# Designing a minibinder against a MazF family transcriptional regulator

The target is a MazF family transcriptional regulator from Actinomycetes.

Target sequence: MRQGQVWQFERDRPSKEDDPRTPYRVVVSADYRLPPERRWVLTVPIVSTLDVDTPVAVRLQPGDPVKGFIRADEVTRTYVPWLTGPVGMITVATLNALAAALRTEMDL

Starting binder sequence: HDESEERAEEFRRQLRELLRQLRELREIIRNNPNFSEDEKIQIDWMAIEIGIQFLMVVDEFAEKFPEASPEAEDLYKEFKEIYREM

Folding the sequences together gives this model.
Amino acid sequence: MRQGQVWQFERDRPSKEDDPRTPYRVVVSADYRLPPERRWVLTVPIVSTLDVDTPVAVRLQPGDPVKGFIRADEVTRTYVPWLTGPVGMITVATLNALAAALRTEMDL
Amino acid sequence: HDESEERAEEFRRQLRELLRQLRELREIIRNNPNFSEDEKIQIDWMAIEIGIQFLMVVDEFAEKFPEASPEAEDLYKEFKEIYREM
């Protein structure tokens, strides 16, 4: 598991046609965190659509492993055993945009 | 024996530890002015991650202990001041 990987989180699977959720999340936690066998990781969800424009949503690009928008305002601690994958890695450009969105969300 | 007071103090301990970690990153930057761009990006991600955890804890602290909201705001202001000095 590495920062910037997309992992599957089944609990976010959309239950209705208009549900913007996807079963995908991006790992935010860095590899340096101790202990290395941790059970919790910080992730941000990927949604298929935005119902309201948000300054902290990051549009995924063709080089990214899935489609949609990263919601930097919805960071959560995620239970690692409930993640499956990895599905892929977001690009460096997308990772840089995510950092900027997180700084904006935190008013940094 | 007041379990509520013990829980409030645990929040304070967590927030102070996160502030200590951010100050440590600030000192690393101050002591190493010639970091490469890649190293600066990694350090900024470490600070962002500490900030995410800090916000999660401080928001829960203020939610569970509404009387502590001024203290929670002051702790978050301190976090932002340290980050901006990096």

Every structure and binding outcome here is computed, and none comes from a measurement.

## Trial 1: E49T/I52W

The predicted effect of E49T/I52W is weaker binding than the starting design, which remains our baseline, the best design so far. The binder's Thr49 keeps a hydrogen bond to the backbone of target Ala30 but, being uncharged, loses glutamate's salt bridge with Arg33. Trp52 reaches target Glu105 and hydrogen-bonds to the Leu102 backbone, but gives up Leu42. Either loss could outweigh the gains.

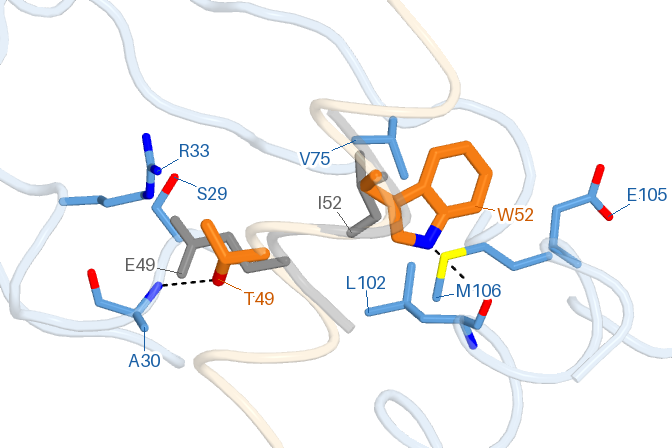
E49T/I52W, with old side chains in gray, new ones in orange, and target residues including Arg33, Leu102 and Glu105 in blue. Throughout, dashed lines are the polar contacts of just the one model drawn; some don't hold up in repeat predictions, and the text doesn't count them.

## Trial 2: I48F/V57D

With I48F/V57D, predicted binding moves sharply downward. The binder's Ile48 rests against target Ala99, Leu102, Arg103 and Met106, whereas phenylalanine trades Ala99 and Met106 for Leu108. Asp57 gains a salt bridge with target Arg77, but the binder's Asp44 loses its own with Arg103. The ring may be too bulky for this site.

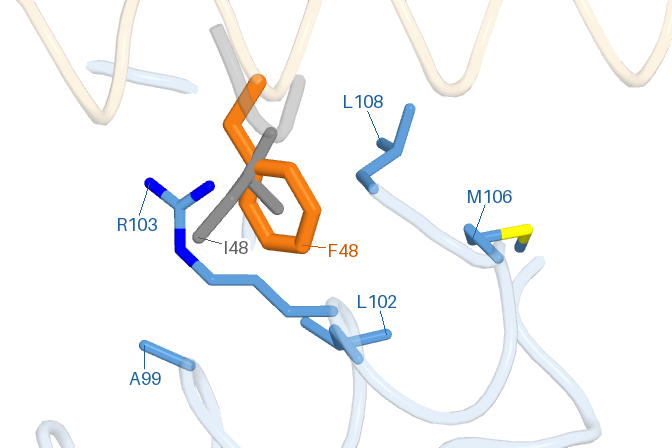
I48F among target Ala99, Leu102, Arg103, Met106 and Leu108.

## Trial 3: I48Y/F79M

Compared with the baseline, I48Y/F79M is predicted to bind far worse. No reliable bound arrangement emerges, so we can reason only from the old contacts. Tyrosine may crowd the site of the binder's Ile48, while methionine replaces the Phe79 ring that lies against target Leu108.

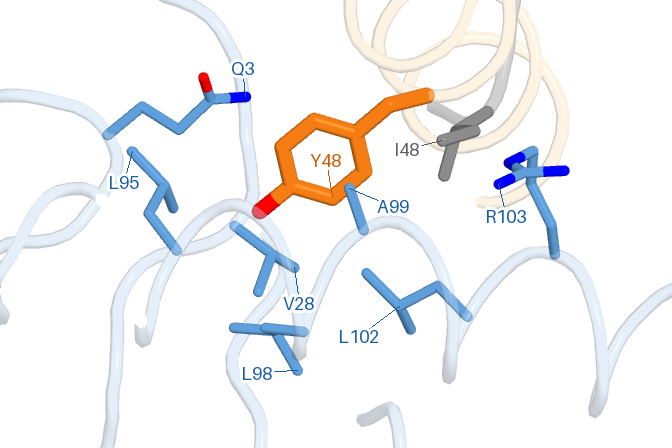
I48Y with target residues including Ala99, Leu102 and Arg103.

## Trial 4: K80E/R84V

After K80E/R84V, the binder is predicted to bind much more loosely, and its placement is uncertain. In the baseline, its Lys80 forms a salt bridge with target Asp107, which its Arg84 also grazes. Removing both positive charges and adding a negative one plausibly turns attraction into repulsion.

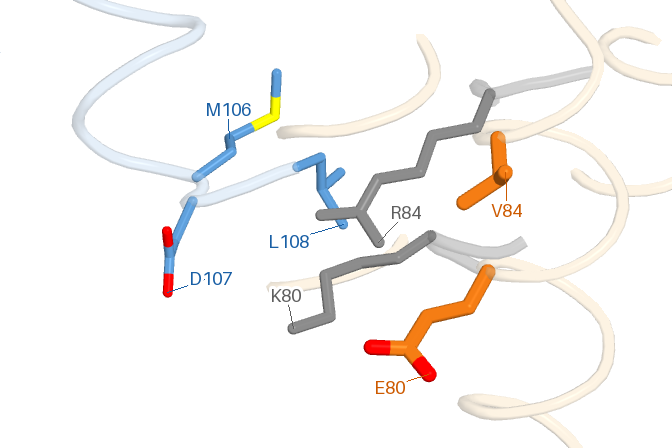
K80E/R84V with target Met106, Asp107 and Leu108.

## Trial 5: M56F/K77E

Introducing M56F/K77E increases predicted affinity, and both mutations enter the baseline. The binder's Phe56 retains methionine's contacts with target Leu42, Val75 and Thr76 and adds Arg77, although its Ile52 loses target Leu102. A broad, rigid ring may cover this patch better. Binder position 77 makes no lasting contact before or after, but the trial cannot separate the two contributions.

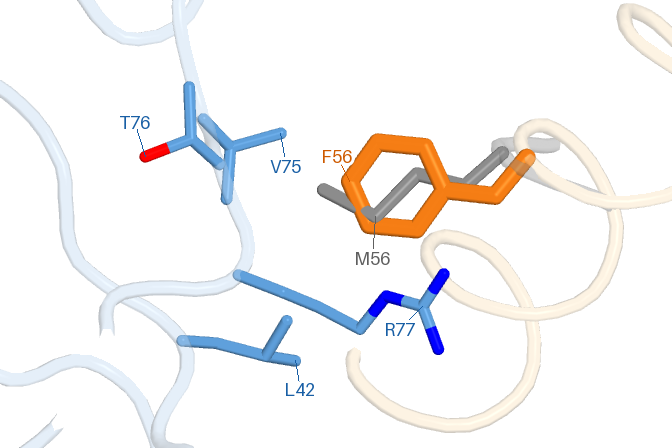
M56F beside target Leu42, Val75, Thr76 and Arg77.

## Trial 6: M46K/I52G

The expected effect of M46K/I52G is much weaker binding than the new baseline. Lys46 still lies against target Tyr32. Gly52, however, has no side chain to replace isoleucine's packing against target Leu42, Val75 and Met106, and the binder's Leu55 also loses that methionine. Glycine probably leaves a hydrophobic gap and may destabilize helix 2.

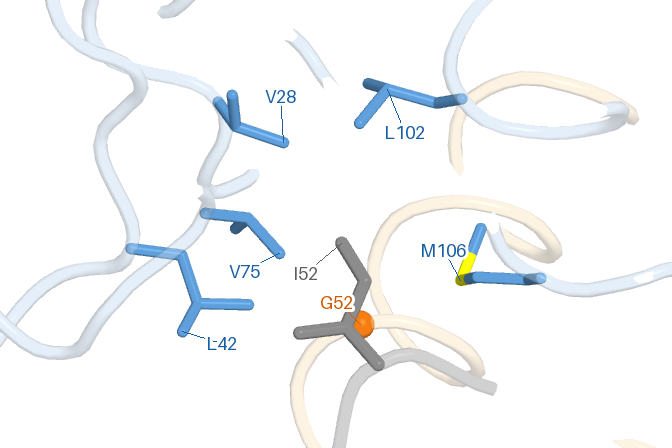
I52G with target residues including Leu42, Val75 and Met106.

## Trial 7: I48K/I52W

For I48K/I52W, the direction of predicted binding is steeply downward. The complex cannot be modelled with confidence. Both original isoleucines meet largely nonpolar surface around target Met106, where burying a lysine charge would be costly and tryptophan may not fit.

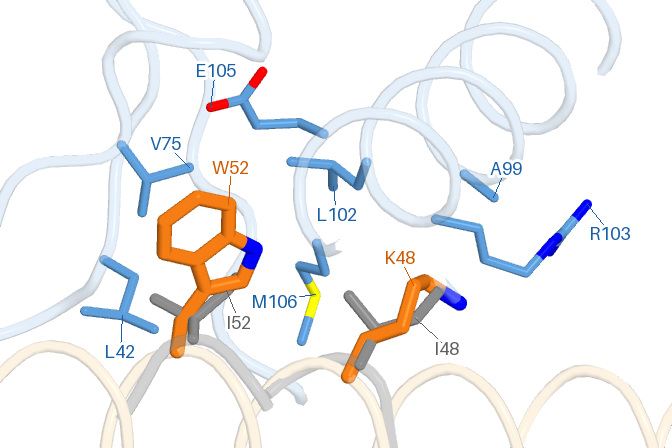
I48K/I52W with target residues including Leu42, Val75, Leu102 and Met106.

## Trial 8: E49Y/F79S

Against the baseline, the modelled binding of E49Y/F79S is judged far worse, with no dependable structure to inspect. Tyrosine cannot reproduce the salt bridge from the binder's Glu49 to target Arg33. Small, polar serine is also an unlikely substitute for Phe79 against target Leu108.

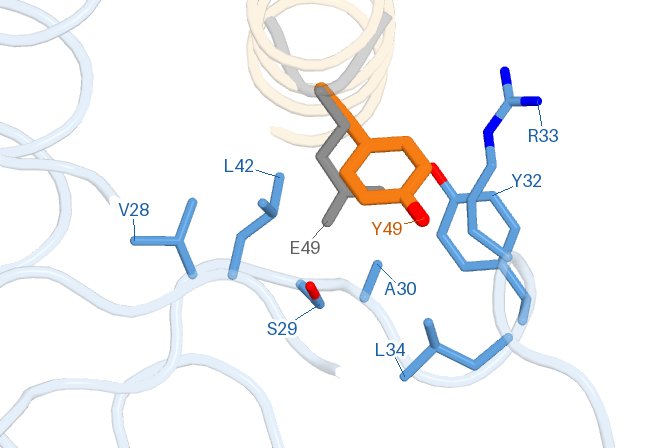
E49Y with target residues including Ser29, Ala30 and Arg33.

## Trial 9: G51Y/F56E

After G51Y/F56E, the binder is expected to hold its target far more loosely. Its position is unresolved, but the old contacts suggest two problems. Glutamate brings a charge to target Leu42 and Val75, and tyrosine adds considerable bulk where the binder's Gly51 just brushes target Met106.

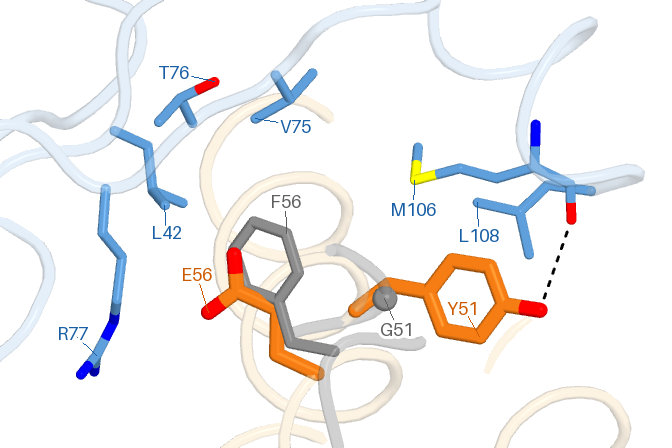
G51Y/F56E with target residues including Leu42, Val75, Arg77 and Met106.

## Trial 10: L55A/Y83E

Introducing L55A/Y83E greatly decreases computed affinity. Ala55 scarcely reaches target Met106, which leucine covers, and the binder's Ile48 loses that contact too. Glu83 keeps target Leu108 but loses tyrosine's packing against Arg103, and no salt bridge replaces it. Opposite charges do not guarantee a pairing, and here the lost packing probably matters more.

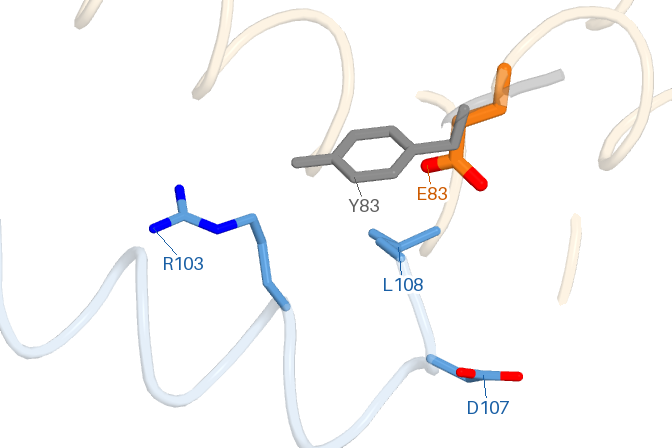
Y83E with target Arg103, Asp107 and Leu108.

## Trial 11: K80R/Y83V

The predicted result of K80R/Y83V is much weaker binding. Arg80 preserves the salt bridge with target Asp107 but not lysine's packing against Asp107 and Leu108, while Val83 loses target Arg103. The binder's Tyr76 also loses its hydrogen bond to the target Met106 backbone, and its Phe79 leaves Leu108. Keeping the charge seems insufficient to hold helix 3 in place.

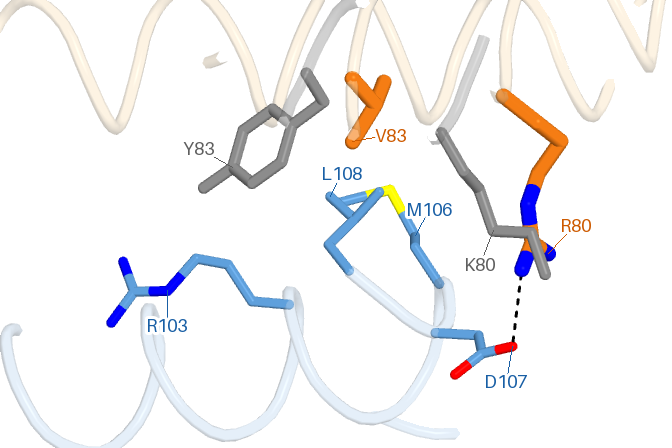
K80R/Y83V with target Arg103, Met106, Asp107 and Leu108.

## Trial 12: D44E/K80L

D44E/K80L sends predicted binding sharply downward, leaving no trustworthy model of the complex. Leucine cannot form the salt bridge that the binder's Lys80 makes with target Asp107. Glu44 keeps aspartate's charge, though its extra length could alter the pairing with target Arg103.

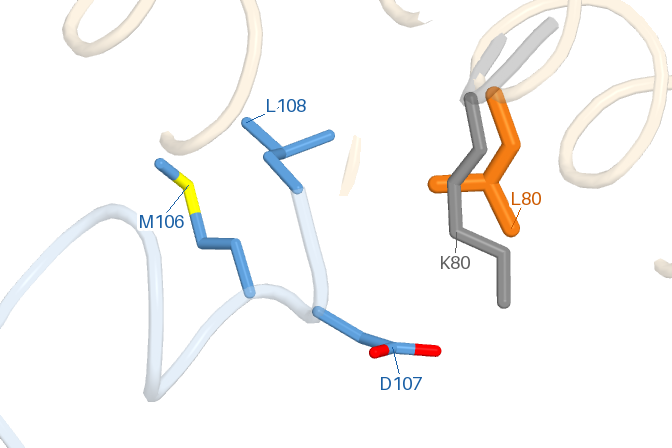
K80L with target Met106, Asp107 and Leu108.

## Trial 13: W45V/Y83L

Set against the baseline, W45V/Y83L is predicted to bind far worse, and how it would dock is unclear. The binder's Trp45 spans target Gln3, Val28, Leu95, Leu98, Ala99 and Leu102, a surface probably too wide for valine. Y83L simultaneously removes the ring resting on target Arg103 and Leu108.

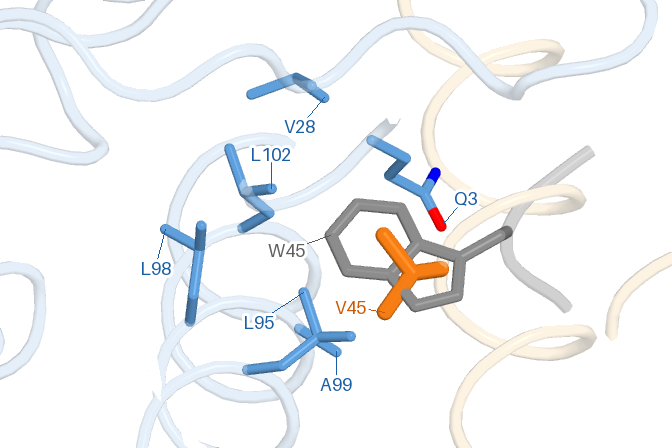
W45V with target Gln3, Val28, Leu95, Leu98, Ala99 and Leu102.

## Trial 14: W45S/E49F

After W45S/E49F, the binder is predicted to bind more loosely. It shifts so that Phe49 occupies the very patch Trp45 vacates, while Ser45 hydrogen-bonds to target Asn96. This suggests that the patch favors an aromatic ring. Despite other new contacts, the binder loses the Glu49 salt bridge to target Arg33, along with packing against Tyr32 by its Met46 and against Leu42 by its Ile52.

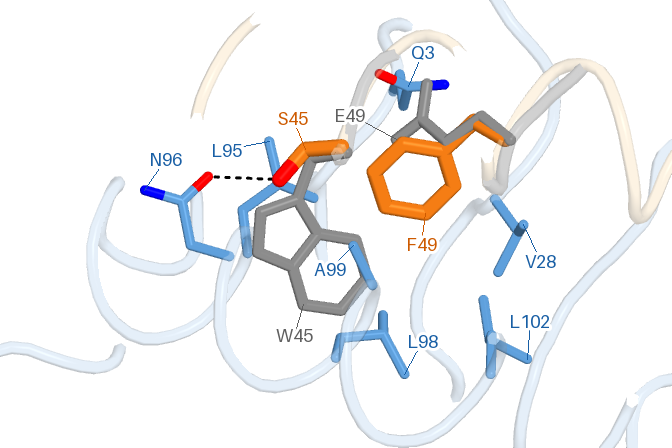
W45S/E49F, with the old binder overlaid on the new pose, near target residues including Leu95, Asn96 and Leu102.

## Trial 15: I48L/G51A

Introducing I48L/G51A lowers predicted affinity. Ala51 gains packing against target Met106, and the binder's Arg84 pairs with target Asp107. However, target Arg103 loses both its contact with position 48 and its salt bridge to the binder's Asp44, and the binder's Phe79 leaves target Leu108. Even modest changes in shape appear to disturb this region.

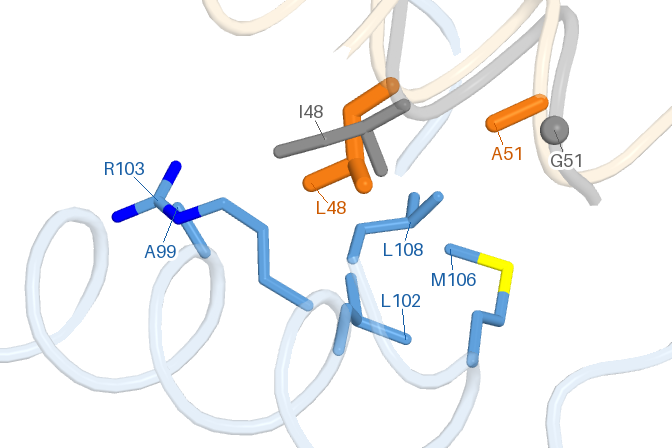
I48L/G51A among target Ala99, Leu102, Arg103, Met106 and Leu108.

## Trial 16: F35M/A62L

The predicted effect of F35M/A62L is stronger binding, and both mutations join M56F/K77E in the baseline. Binder position 35 lies in a loop and position 62 in helix 2. Neither consistently touches the target before or after, so the contacts do not explain the gain. An effect on the binder's own fold is one possibility.

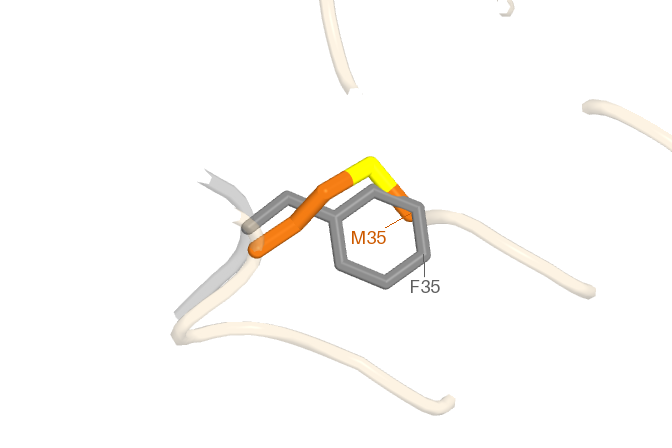
F35M, with no target residue near enough to draw.

## Trial 17: E10D/E85S

With E10D/E85S, predicted binding stays about level, and the baseline is kept. These binder positions, in helices 1 and 3, make no persistent target contact in either form. Elsewhere, the binder's Arg84 gains a salt bridge and hydrogen bond with target Asp107 while its Lys80 loses Leu108, changes that may offset each other.

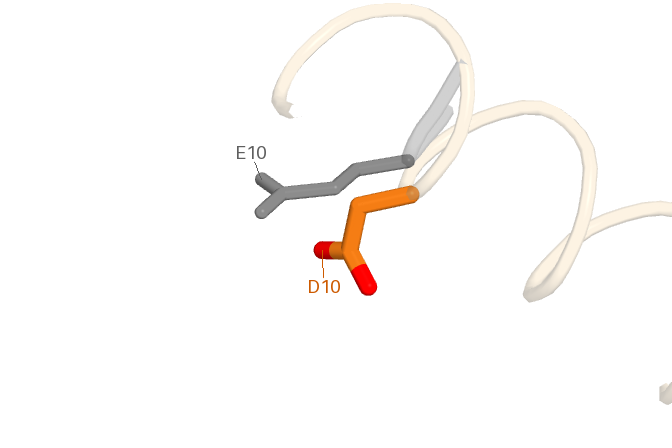
E10D, with no target residue close enough to show.

## Trial 18: Q53L/K80F

Relative to the baseline, the computed binding of Q53L/K80F is far worse. Leu53 gains packing against target Leu42, and Phe80 still touches target Leu108, but the salt bridge with Asp107 disappears. The binder's Tyr76 and Phe79 also lose their holds on target Met106 and Leu108. Added hydrophobic contact apparently cannot make up for these losses along helix 3.

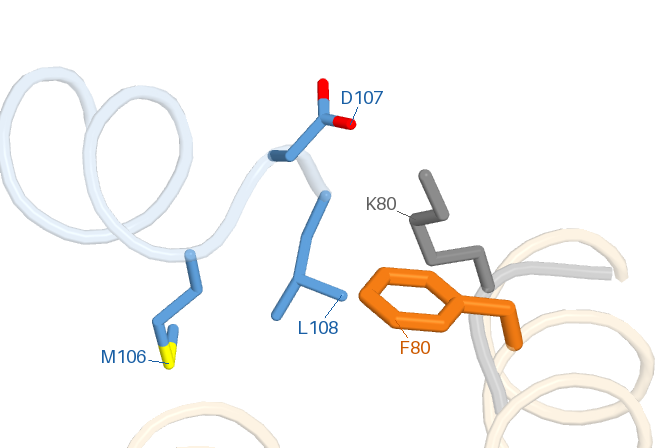
K80F with target Met106, Asp107 and Leu108.

## The resulting design: F35M/M56F/A62L/K77E

The best design overall combines the mutations of trials 5 and 16. It is predicted to bind far better than the starting design, with a confidently modelled interface.

Final binder sequence: HDESEERAEEFRRQLRELLRQLRELREIIRNNPNMSEDEKIQIDWMAIEIGIQFLFVVDEFLEKFPEASPEAEDLYEEFKEIYREM

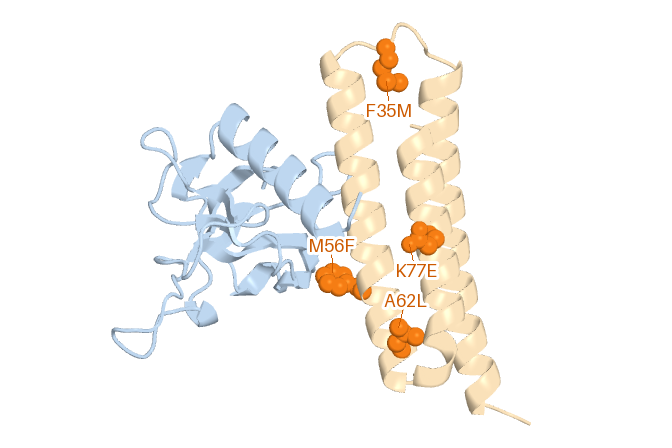
The whole final complex, with the target in pale blue, the binder in pale orange and the F35M/M56F/A62L/K77E side chains as orange spheres.

## What this target wants from a binder

Because the mutations come in pairs, preferences at single positions are inferences. The predictions favor a closely fitted hydrophobic face on binder helix 2. This means a large aromatic at 45 against target Leu95, Leu98 and Leu102, isoleucines at 48 and 52 and leucine at 55 around target Met106, and phenylalanine at 56 over target Leu42 and Val75.

Around that face, they favor salt bridges from the binder's Asp44 to target Arg103, Glu49 to target Arg33 and Arg38, and Lys80 to target Asp107, with the lysine also supplying packing. On helix 3, they favor Tyr76 hydrogen-bonding to the target Met106 backbone, and the rings of Phe79 and Tyr83 against target Leu108. Positions outside the interface can matter too.

The predictions disfavor designs that remove these charges or rings, reshape the isoleucines, enlarge Gly51, or put a charge at 48 or 56. New contacts do not improve predicted binding when established salt bridges are lost along the way.